The target is ATP synthase subunit delta from Eubacteriales, or possibly one domain of it: MTVTAQNYALVLGELNLDEQQIKAAETLLRENPLLTQVLSDPRVRFAEKEKCLDRIFTPPFSSFMKVLCKHERVYALTEIFEAYQDLCRQKAGTVQAQLLCVEPPSAEQTEKMRAFVKKKFGAVNVELDIAVQPDLLGGFILRCGDCEYDRSVKGKLDKLQQKLTGEVK

The starting design is a 78-residue minibinder: EEEEEEMEEAKEFAKSLKKESMESLQKIIKIFFEYLFNGRGGEGDEDEEKKRRKLVSLIFELIVIVVAFQKEKKKKKK

The predicted pose of the binder on its target:
């Protein structure tokens, strides 16, 4: 996997295309090696390649292909798509976490919680699902995978109750 | 002007081939591509440039037809 292919895969991921669109384009290119051969051929002028790409693909993917043609990187398409799939798998290493709060957190508090989860679980990305639960009385509960981090007032009261109950009885 | 005429000729030729199978079209594309490779003379020759543009236009229109066949085939399977 070359750095060049990784860089183009990052650009492809930023184009705001859904996974189905990218898969369809990859399949089309794989099934038509003569298309990629023509796009790679220096005897075909760039303006002619642009017209062909506009006939087959739509923006923004057609523009991505034009950049590849202009920089003579069409030969790396297979590697670029593989690198793109690797990036998708890294994003699939996204950790989902649930935050239970008494009141909705600020954007700053939300980002701090994402950073905590990201660092704690070594995640690439965090999807934070926020739920308001007033009976916590204060603080928060963070649920991530099989782990729960209870920093709520209710949790502290429950622990105190257990201590008092055990001591009385 | 001349470029537009060449494009129209390529479209008419490609339409005449629409009844061909996808495999036959792919073979025709390979033949034209090989002809493009073998037909290139010296750089700057206007007659060779015109010949090259016609071949490229034909190749592109046939590729578009093959892609269209594949899209129709996938829609029916899905």
């Amino acid at each position: 996997m070359t750095v060049t292919a990784q860089n183009y895969a990052l650009v492809l991921g930023e184009l705001n295309l859904d996974e189905q669109q990218i898969k369809a384009a990859e399949t089309l290119l794989r099934e038509n090696p003569l298309l990629t051969q023509v796009l790679s051929d220096p005897r075909v002028r760039f303006a002619e390649k642009e017209k062909c790409l506009d006939r087959i693909f739509t923006p923004p993917f057609s523009s991505f292909m034009k950049v590849l043609c202009k920089h003579e990187r069409v030969y790396a398409l297979t590697e670029i798509f593989e690198a793109y799939q690797d990036l998708c798998r890294q994003k699939a290493g996204t950790v989902q976490a649930q935050l239970l709060c008494v009141e909705p957190p600020s954007a700053e508090q939300t980002e701090k919680m994402r950073a905590f989860v990201k660092k704690k679980f070594g995640a690439v990305n965090v999807e934070l699902d926020i739920a308001v639960q007033p009976d916590l009385l204060g603080g928060f509960i963070l649920r991530c995978g099989d782990c729960e981090y209870d920093r709520s007032v209710k949790g502290k009261l429950d622990k105190l109750q257990q201590k008092l109950t055990g001591e009385v009885k | 002007e001349e470029e537009e005429e060449e494009m129209e000729e390529a479209k008419e030729f490609a339409k005449s081939l629409k009844k061909e199978s996808m495999e036959s079209l792919q073979k025709i594309i390979k033949i034209f591509f090989e002809y493009l490779f073998n037909g290139r003379g010296g750089e700057g020759d206007e007659d060779e440039e015109k010949k090259r543009r016609k071949l490229v236009s034909l190749i592109f229109e046939l590729i578009v037809i093959v892609v269209a066949f594949q899209k129709e085939k996938k829609k029916k399977k899905k």

The site on the target is mostly helical. It has nonpolar residues (Leu28, Leu34, Leu35, Val38, Cys52, Ile56), charged ones (including Glu31, Glu48, Lys51 and Arg55), and a loop bearing Asp41, Arg43, Val44 and Arg45. Every structure and outcome here is computed, with effects inferred by comparing predicted interfaces, and nothing has been measured. Each trial mutates the working design, the best binder so far. The starting design has no reliable pose, so its contacts are unknown.

The first trial is Lys11Ala + Val56Tyr + Lys74Asn, with the first mutation in helix 1 and the others in helix 3. Predicted binding is down against the working design. The variant has no dependable pose either, so there are no contacts to explain the drop.

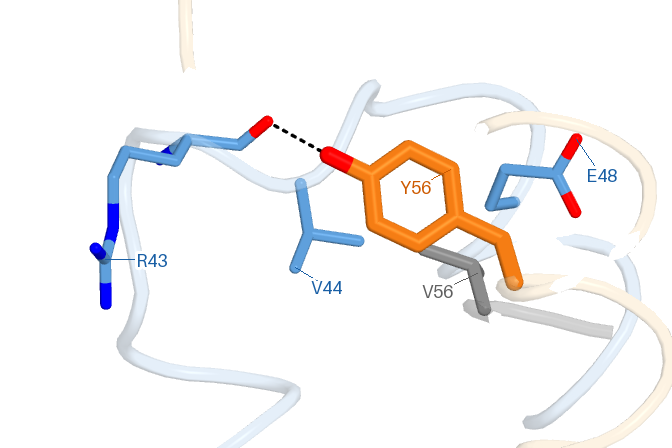
Val56Tyr with target Arg43, Val44 and Glu48; in the close-ups the old side chain is gray, the new one orange and target residues blue. Dashes in these pictures mark polar contacts in a single prediction; the text goes by what most predictions agree on, which may be fewer bonds.

Asp45Ser removes a negative charge from the loop between helices 2 and 3. Bearing this substitution, the binder is predicted to bind with about the same strength. Its placement remains uncertain, and the mutation is not kept.

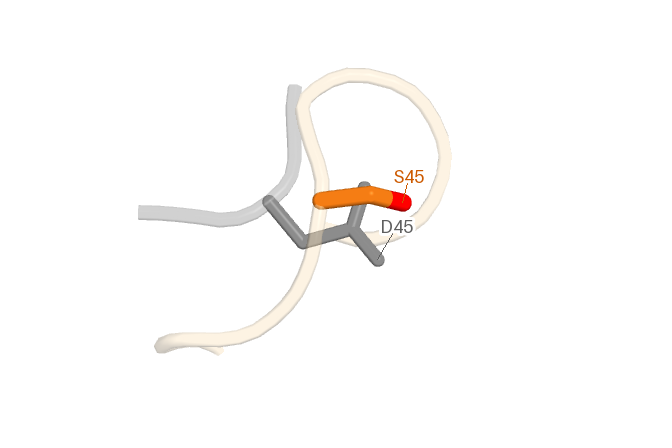
Asp45Ser, with no target residue close enough to be drawn.

Glu3Asp + Arg52Lys + Phe60Ser makes charge-preserving swaps in helices 1 and 3 and replaces an aromatic ring in helix 3 with a small polar group. The variant's predicted affinity decreases. Losing the ring is the biggest chemical change, but without a pose this is only a suspicion.

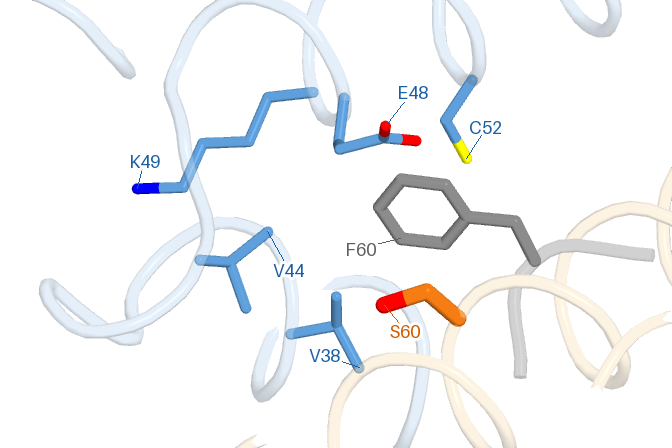
Phe60Ser with target Val38, Val44, Glu48, Lys49 and Cys52.

Gln26Lys + Glu61Asn + Val67Thr adds a positive charge to helix 2, and in helix 3 removes an acid and makes a nonpolar position polar. For this variant, predicted binding is lower. Again no trustworthy pose shows why, and the starting design stays in place.

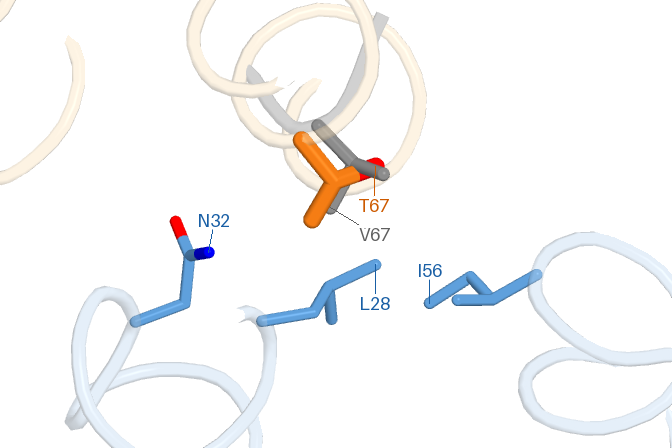
Val67Thr with target Leu28, Asn32 and Ile56.

Phe37Arg exchanges an aromatic residue in helix 2 for a long, positive one. Predicted binding is up, and this becomes the working design. A credible pose now appears, with helices 2 and 3 against the target and Arg37 just grazing target Asp41 and Arg43. The gain belongs to this mutation, though such light contact hardly explains it. Arginine may suit this charged edge better than phenylalanine does.

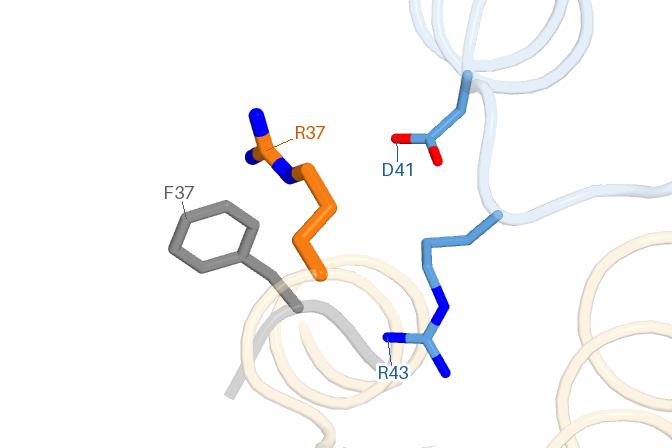
Phe37Arg with target Asp41 and Arg43.

The next trial is Gly39Leu + Ile59Ser + Lys73Glu. In the binder's loop, Gly39 makes a backbone hydrogen bond to target Arg43. In helix 3, Ile59 rests on target Val38, while Lys73 has no steady partner. With these substitutions, the binder is predicted to bind less strongly. Leu39 keeps the hydrogen bond and Glu73 stays clear, but Ser59 loses Val38. The binder's Phe33 and Phe60 also lose target Asp41 and Val44, respectively. Removing nonpolar cover from Val38 is the likeliest cause.

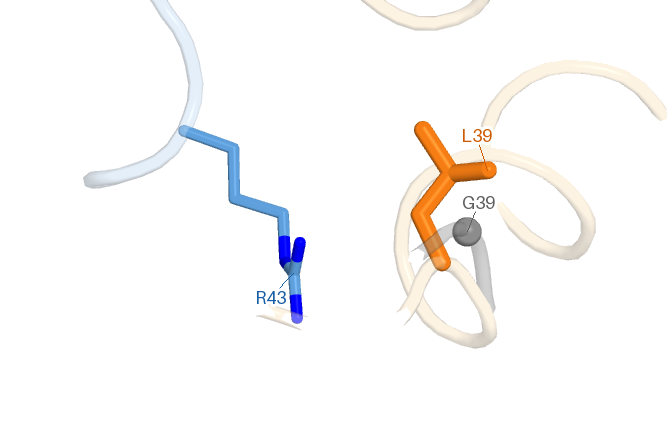
Gly39Leu with target Arg43.

Phe33Ala + Leu36Val + Phe60Tyr alters both contacting helices. In helix 2, Phe33 lies on target Gln37, Val38 and Asp41, and Leu36 leans on target Arg43 and makes a backbone hydrogen bond to it. In helix 3, Phe60 sits among target Val38, Val44, Glu48 and Cys52. Predicted affinity decreases sharply, and the pose is no longer reliable. Shrinking the helix 2 residues may leave gaps, and tyrosine's hydroxyl may be hard to bury, but the effects cannot be separated.

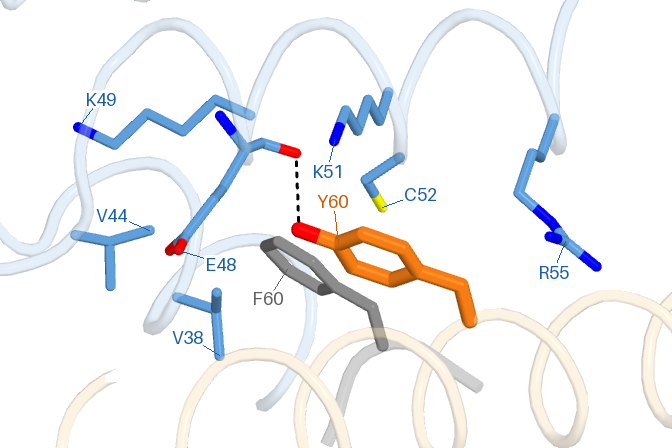
Phe60Tyr with target Val38, Val44, Glu48, Lys51, Cys52 and Arg55 among the residues drawn.

Leu36Ala + Arg52Asp + Phe60Met revisits two of those positions. The third, Arg52 in helix 3, forms a salt bridge with target Glu48, hydrogen-bonds to the backbone of target Arg43, and lies against target Arg45 despite their like charges. For this variant, predicted binding is far lower, with no dependable pose. Aspartate would put a negative charge near Glu48, which could be costly, as could the smaller residue at 36 or the flexible one at 60.

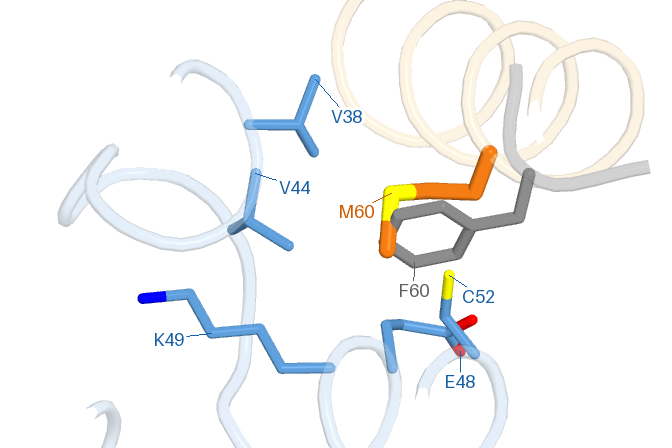
Phe60Met with target Val38, Val44, Glu48, Lys49 and Cys52.

Gly39Leu + Arg52Leu + Phe60Leu puts leucine in place of the glycine bonded to target Arg43, the arginine paired with target Glu48 and the ring beside target Val38. Predicted binding is up, and all three are carried forward. Leu39 retains the backbone bond, Leu52 trades the salt bridge for packing against Arg43, and Leu60 keeps target Val38, Glu48 and Cys52 but not Val44. The binder's Arg53 takes over the hydrogen bond to the Arg43 backbone, which may cushion the loss of Arg52. The source of the gain is unclear, but the salt bridge is evidently dispensable here, and Gly39Leu looks less likely to have caused the earlier drop.

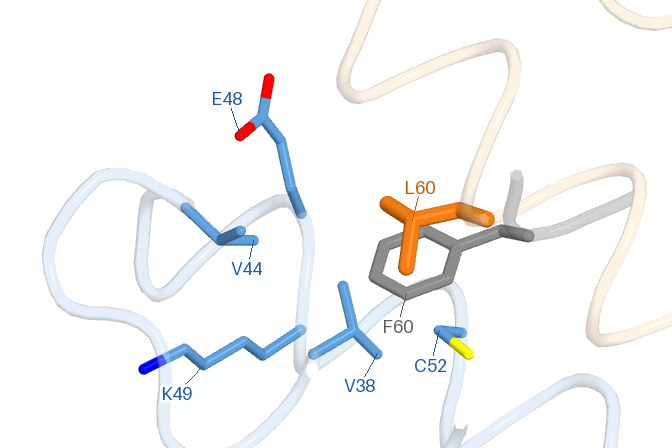
Phe60Leu with target Val38, Val44, Glu48, Lys49 and Cys52.

In Gln26Lys + Gly41Asp + Val67Asn, the old Gln26 touches target Leu34, the loop residue Gly41 brushes target Arg43, and Val67 nestles against target Leu28 and Ile56. Bearing these substitutions, the binder is predicted to bind much less strongly, and its placement becomes uncertain. Polar asparagine is a plausible poor match for Leu28 and Ile56, consistent with the earlier Val67Thr variant. Both variants also carry Gln26Lys, however, so neither isolates position 67.

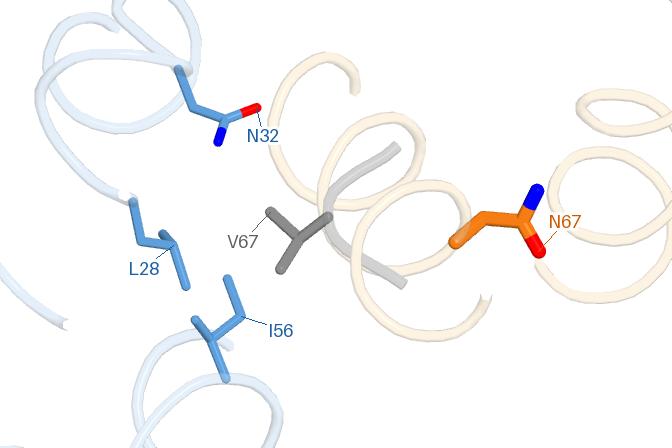
Val67Asn, with the variant laid onto the earlier design's pose, beside target Leu28, Asn32 and Ile56.

Met7Tyr + Phe33Trp + Val56Tyr enlarges three side chains. Met7 in helix 1 has no lasting contact, Phe33 now covers target Leu34, Gln37 and Val38, and Val56 meets target Val44. The variant's predicted affinity decreases greatly, and no reliable pose remains. The larger rings at 33 and 56 may crowd surfaces that already fit closely.

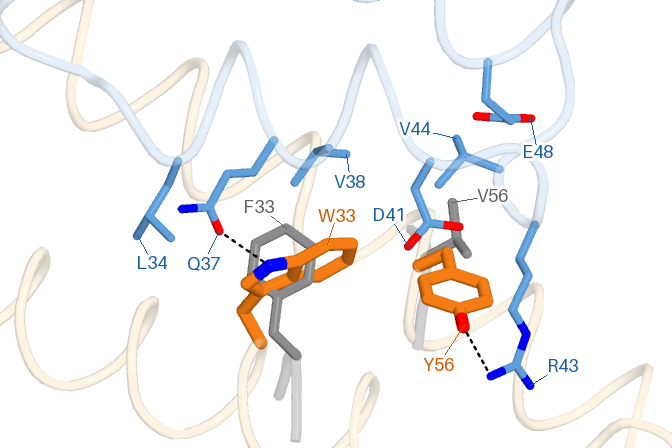
Phe33Trp and Val56Tyr with target Leu34, Gln37, Val38, Arg43, Val44 and Glu48 among the residues drawn.

Val56Ile + Ile63Leu + Val64Ala stays nonpolar along helix 3. Val56 touches target Val44, Ile63 lies on target Leu34, Leu35 and Val38, and Val64 meets target Arg55 and Ile56. For this variant, predicted binding is far lower, and the pose again becomes unreliable. One mutation adds bulk, one moves a branch and one removes bulk, so this face probably needs the proper shape as well as hydrophobicity.

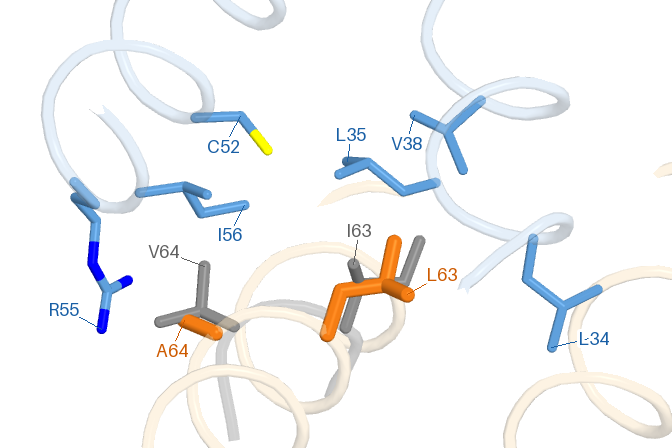
Ile63Leu and Val64Ala with target Leu34, Leu35, Val38, Cys52, Arg55 and Ile56.

Next comes Gly41Val + Leu52Arg + Val64Ile. Gly41 skims target Arg43, Leu52 presses on it, and Val64 sits against target Arg55 and Ile56. Predicted binding is up, giving a new working design. Val41 now packs against Arg43, and Ile64 keeps its partners with a larger side chain. Arg52 recovers the Glu48 salt bridge and takes the Arg43 backbone bond back from the binder's Arg53. A likely reading is that Val41 supplies the packing Leu52 provided while Arg52 restores the polar contacts, although no mutation is tested alone.

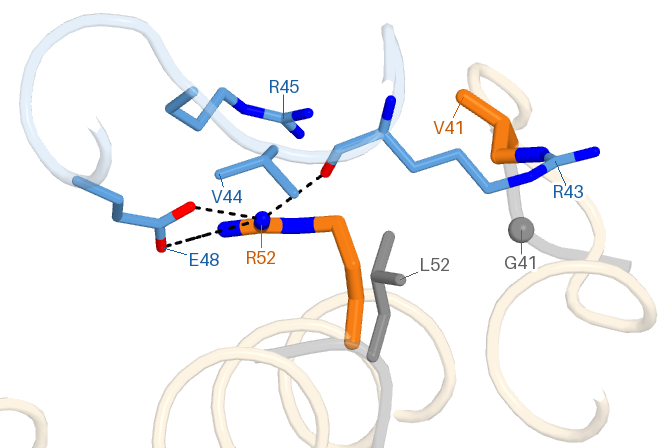
Leu52Arg and Gly41Val with target Arg43, Val44, Arg45 and Glu48.

In Glu1Ser + Leu60Phe + Val67Ile, the terminal Glu1 has no steady partner, Leu60 contacts target Val38, Glu48 and Cys52, and Val67 contacts target Leu28 and Ile56. With these substitutions, the binder is predicted to bind more strongly, and they are kept. Ser1 stays off the target, Phe60 and Ile67 keep the same partners, and the binder's Ile63 loses target Leu34. No new contact explains the gain, but the larger side chains may fill their spaces more completely.

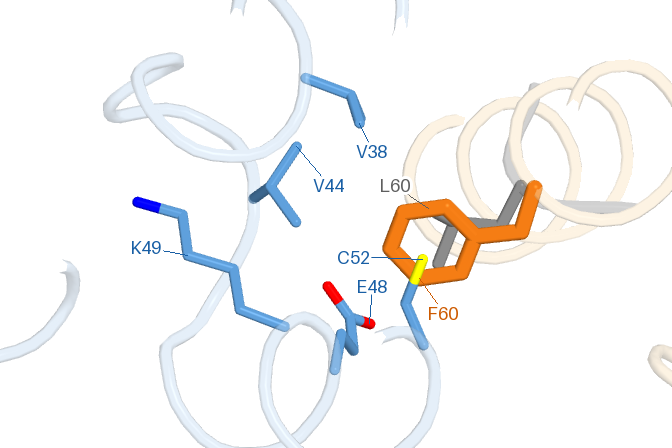
Leu60Phe with target Val38, Val44, Glu48, Lys49 and Cys52.

Ile29Val + Phe33Ile + Val41Ile changes helix 2 and the loop. Ile29 touches target Leu34, Phe33 spans target Leu34, Gln37 and Val38, and Val41 rests on target Arg43. Predicted affinity is roughly maintained, and the working design stands. Val29 and Ile41 keep their partners, while Ile33 reaches only Val38. The binder's Leu36 regains its backbone bond to Arg43 and its Ile63 loses Val38, so gains and losses may cancel.

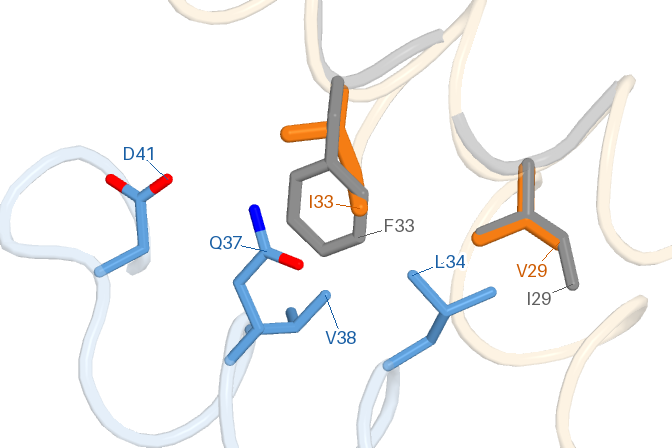
Phe33Ile and Ile29Val with target Leu34, Gln37, Val38 and Asp41.

Phe33Ile + Leu58Lys + Phe69Lys repeats the swap over target Leu34, Gln37 and Val38, and replaces two nonpolar helix 3 residues that make no steady target contact. For this variant, predicted binding is higher, and it becomes the working design. Ile33 touches both Gln37 and Val38, Leu36 again regains its backbone bond, and Ile63 again loses Val38. Neither lysine engages the target. They may help by making the binder's outer surface more polar, but the return to Ile29 and Val41 also distinguishes this variant from the previous one.

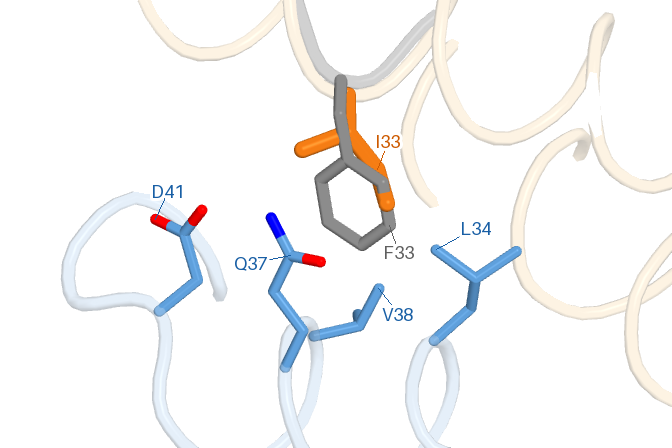
Phe33Ile with target Leu34, Gln37, Val38 and Asp41.

In Gln26Glu + Ser57Val + Glu61Asp, the old Gln26 lies on target Leu34, Ser57 has no steady contact, and Glu61 forms a salt bridge with target Arg55. Predicted binding is down against the working design. Glu26 and Asp61 keep their partners and Val57 gains none. Elsewhere, the binder's Ile33 loses target Gln37, and its Arg37 exchanges a backbone hydrogen bond to target Arg43 for close contact between like charges. These shifts, or the new charge beside Leu34, could account for the decline.

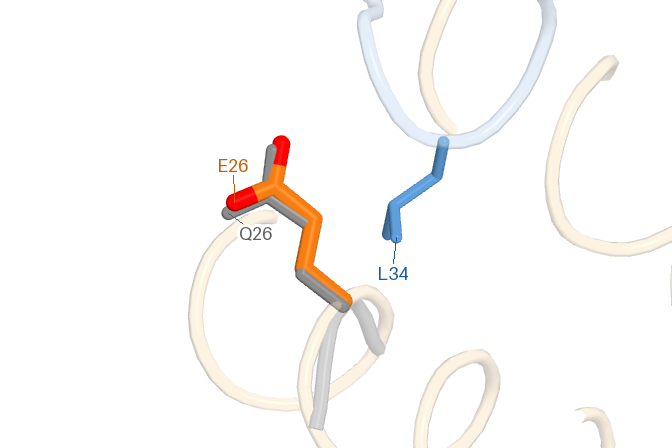
Gln26Glu with target Leu34.

The best design overall is therefore the one produced by Phe33Ile + Leu58Lys + Phe69Lys: SEEEEEMEEAKEFAKSLKKESMESLQKIIKIFIEYLRNLRVGEGDEDEEKKRRKLVSKIFELIIIVIAKQKEKKKKKK

Relative to the start, it carries Glu1Ser + Phe33Ile + Phe37Arg + Gly39Leu + Gly41Val + Leu58Lys + Val64Ile + Val67Ile + Phe69Lys. It is predicted to bind far better, with a confidently modelled interface.

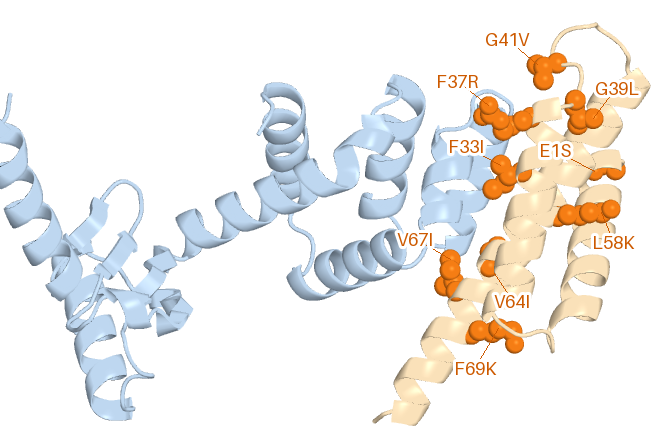
The whole final complex, with the target pale blue, the binder pale orange and side chains that differ from the start as orange spheres.

For this target, the predictions favor a closely fitted nonpolar face on helix 3. The binder's Val56 meets target Val44, Ile59 covers Val38, and Phe60 sits among Val38, Val44, Glu48 and Cys52, where leucine is also tolerated. Binder isoleucines at 63, 64 and 67 meet target Leu35, Arg55 and the Leu28 and Ile56 pair, respectively. From helix 2, Gln26, Ile29 and Lys30 cover target Leu34, and a medium to large nonpolar residue at 33 covers Val38.

At target Arg43, the predictions favor backbone hydrogen bonds from binder positions 36, 37 and 39, with packing from Leu36 and a branched nonpolar residue at 41. Arginine in place of phenylalanine at 37 is the only gain tied to a single mutation. Complementary charges line the rim, pairing the binder's Arg52 with target Glu48, Glu49 with Arg45, Glu61 with Arg55, Glu3 with Lys51 and Lys74 with Glu31.

The predictions argue against polar residues at binder positions 59, 60 and 67, a charge at 26, an acid at 41 or 52, smaller residues at 36 or 64, alanine or tryptophan at 33, and extra bulk at 56. Each of these was tried only alongside other mutations, so they are provisional cautions.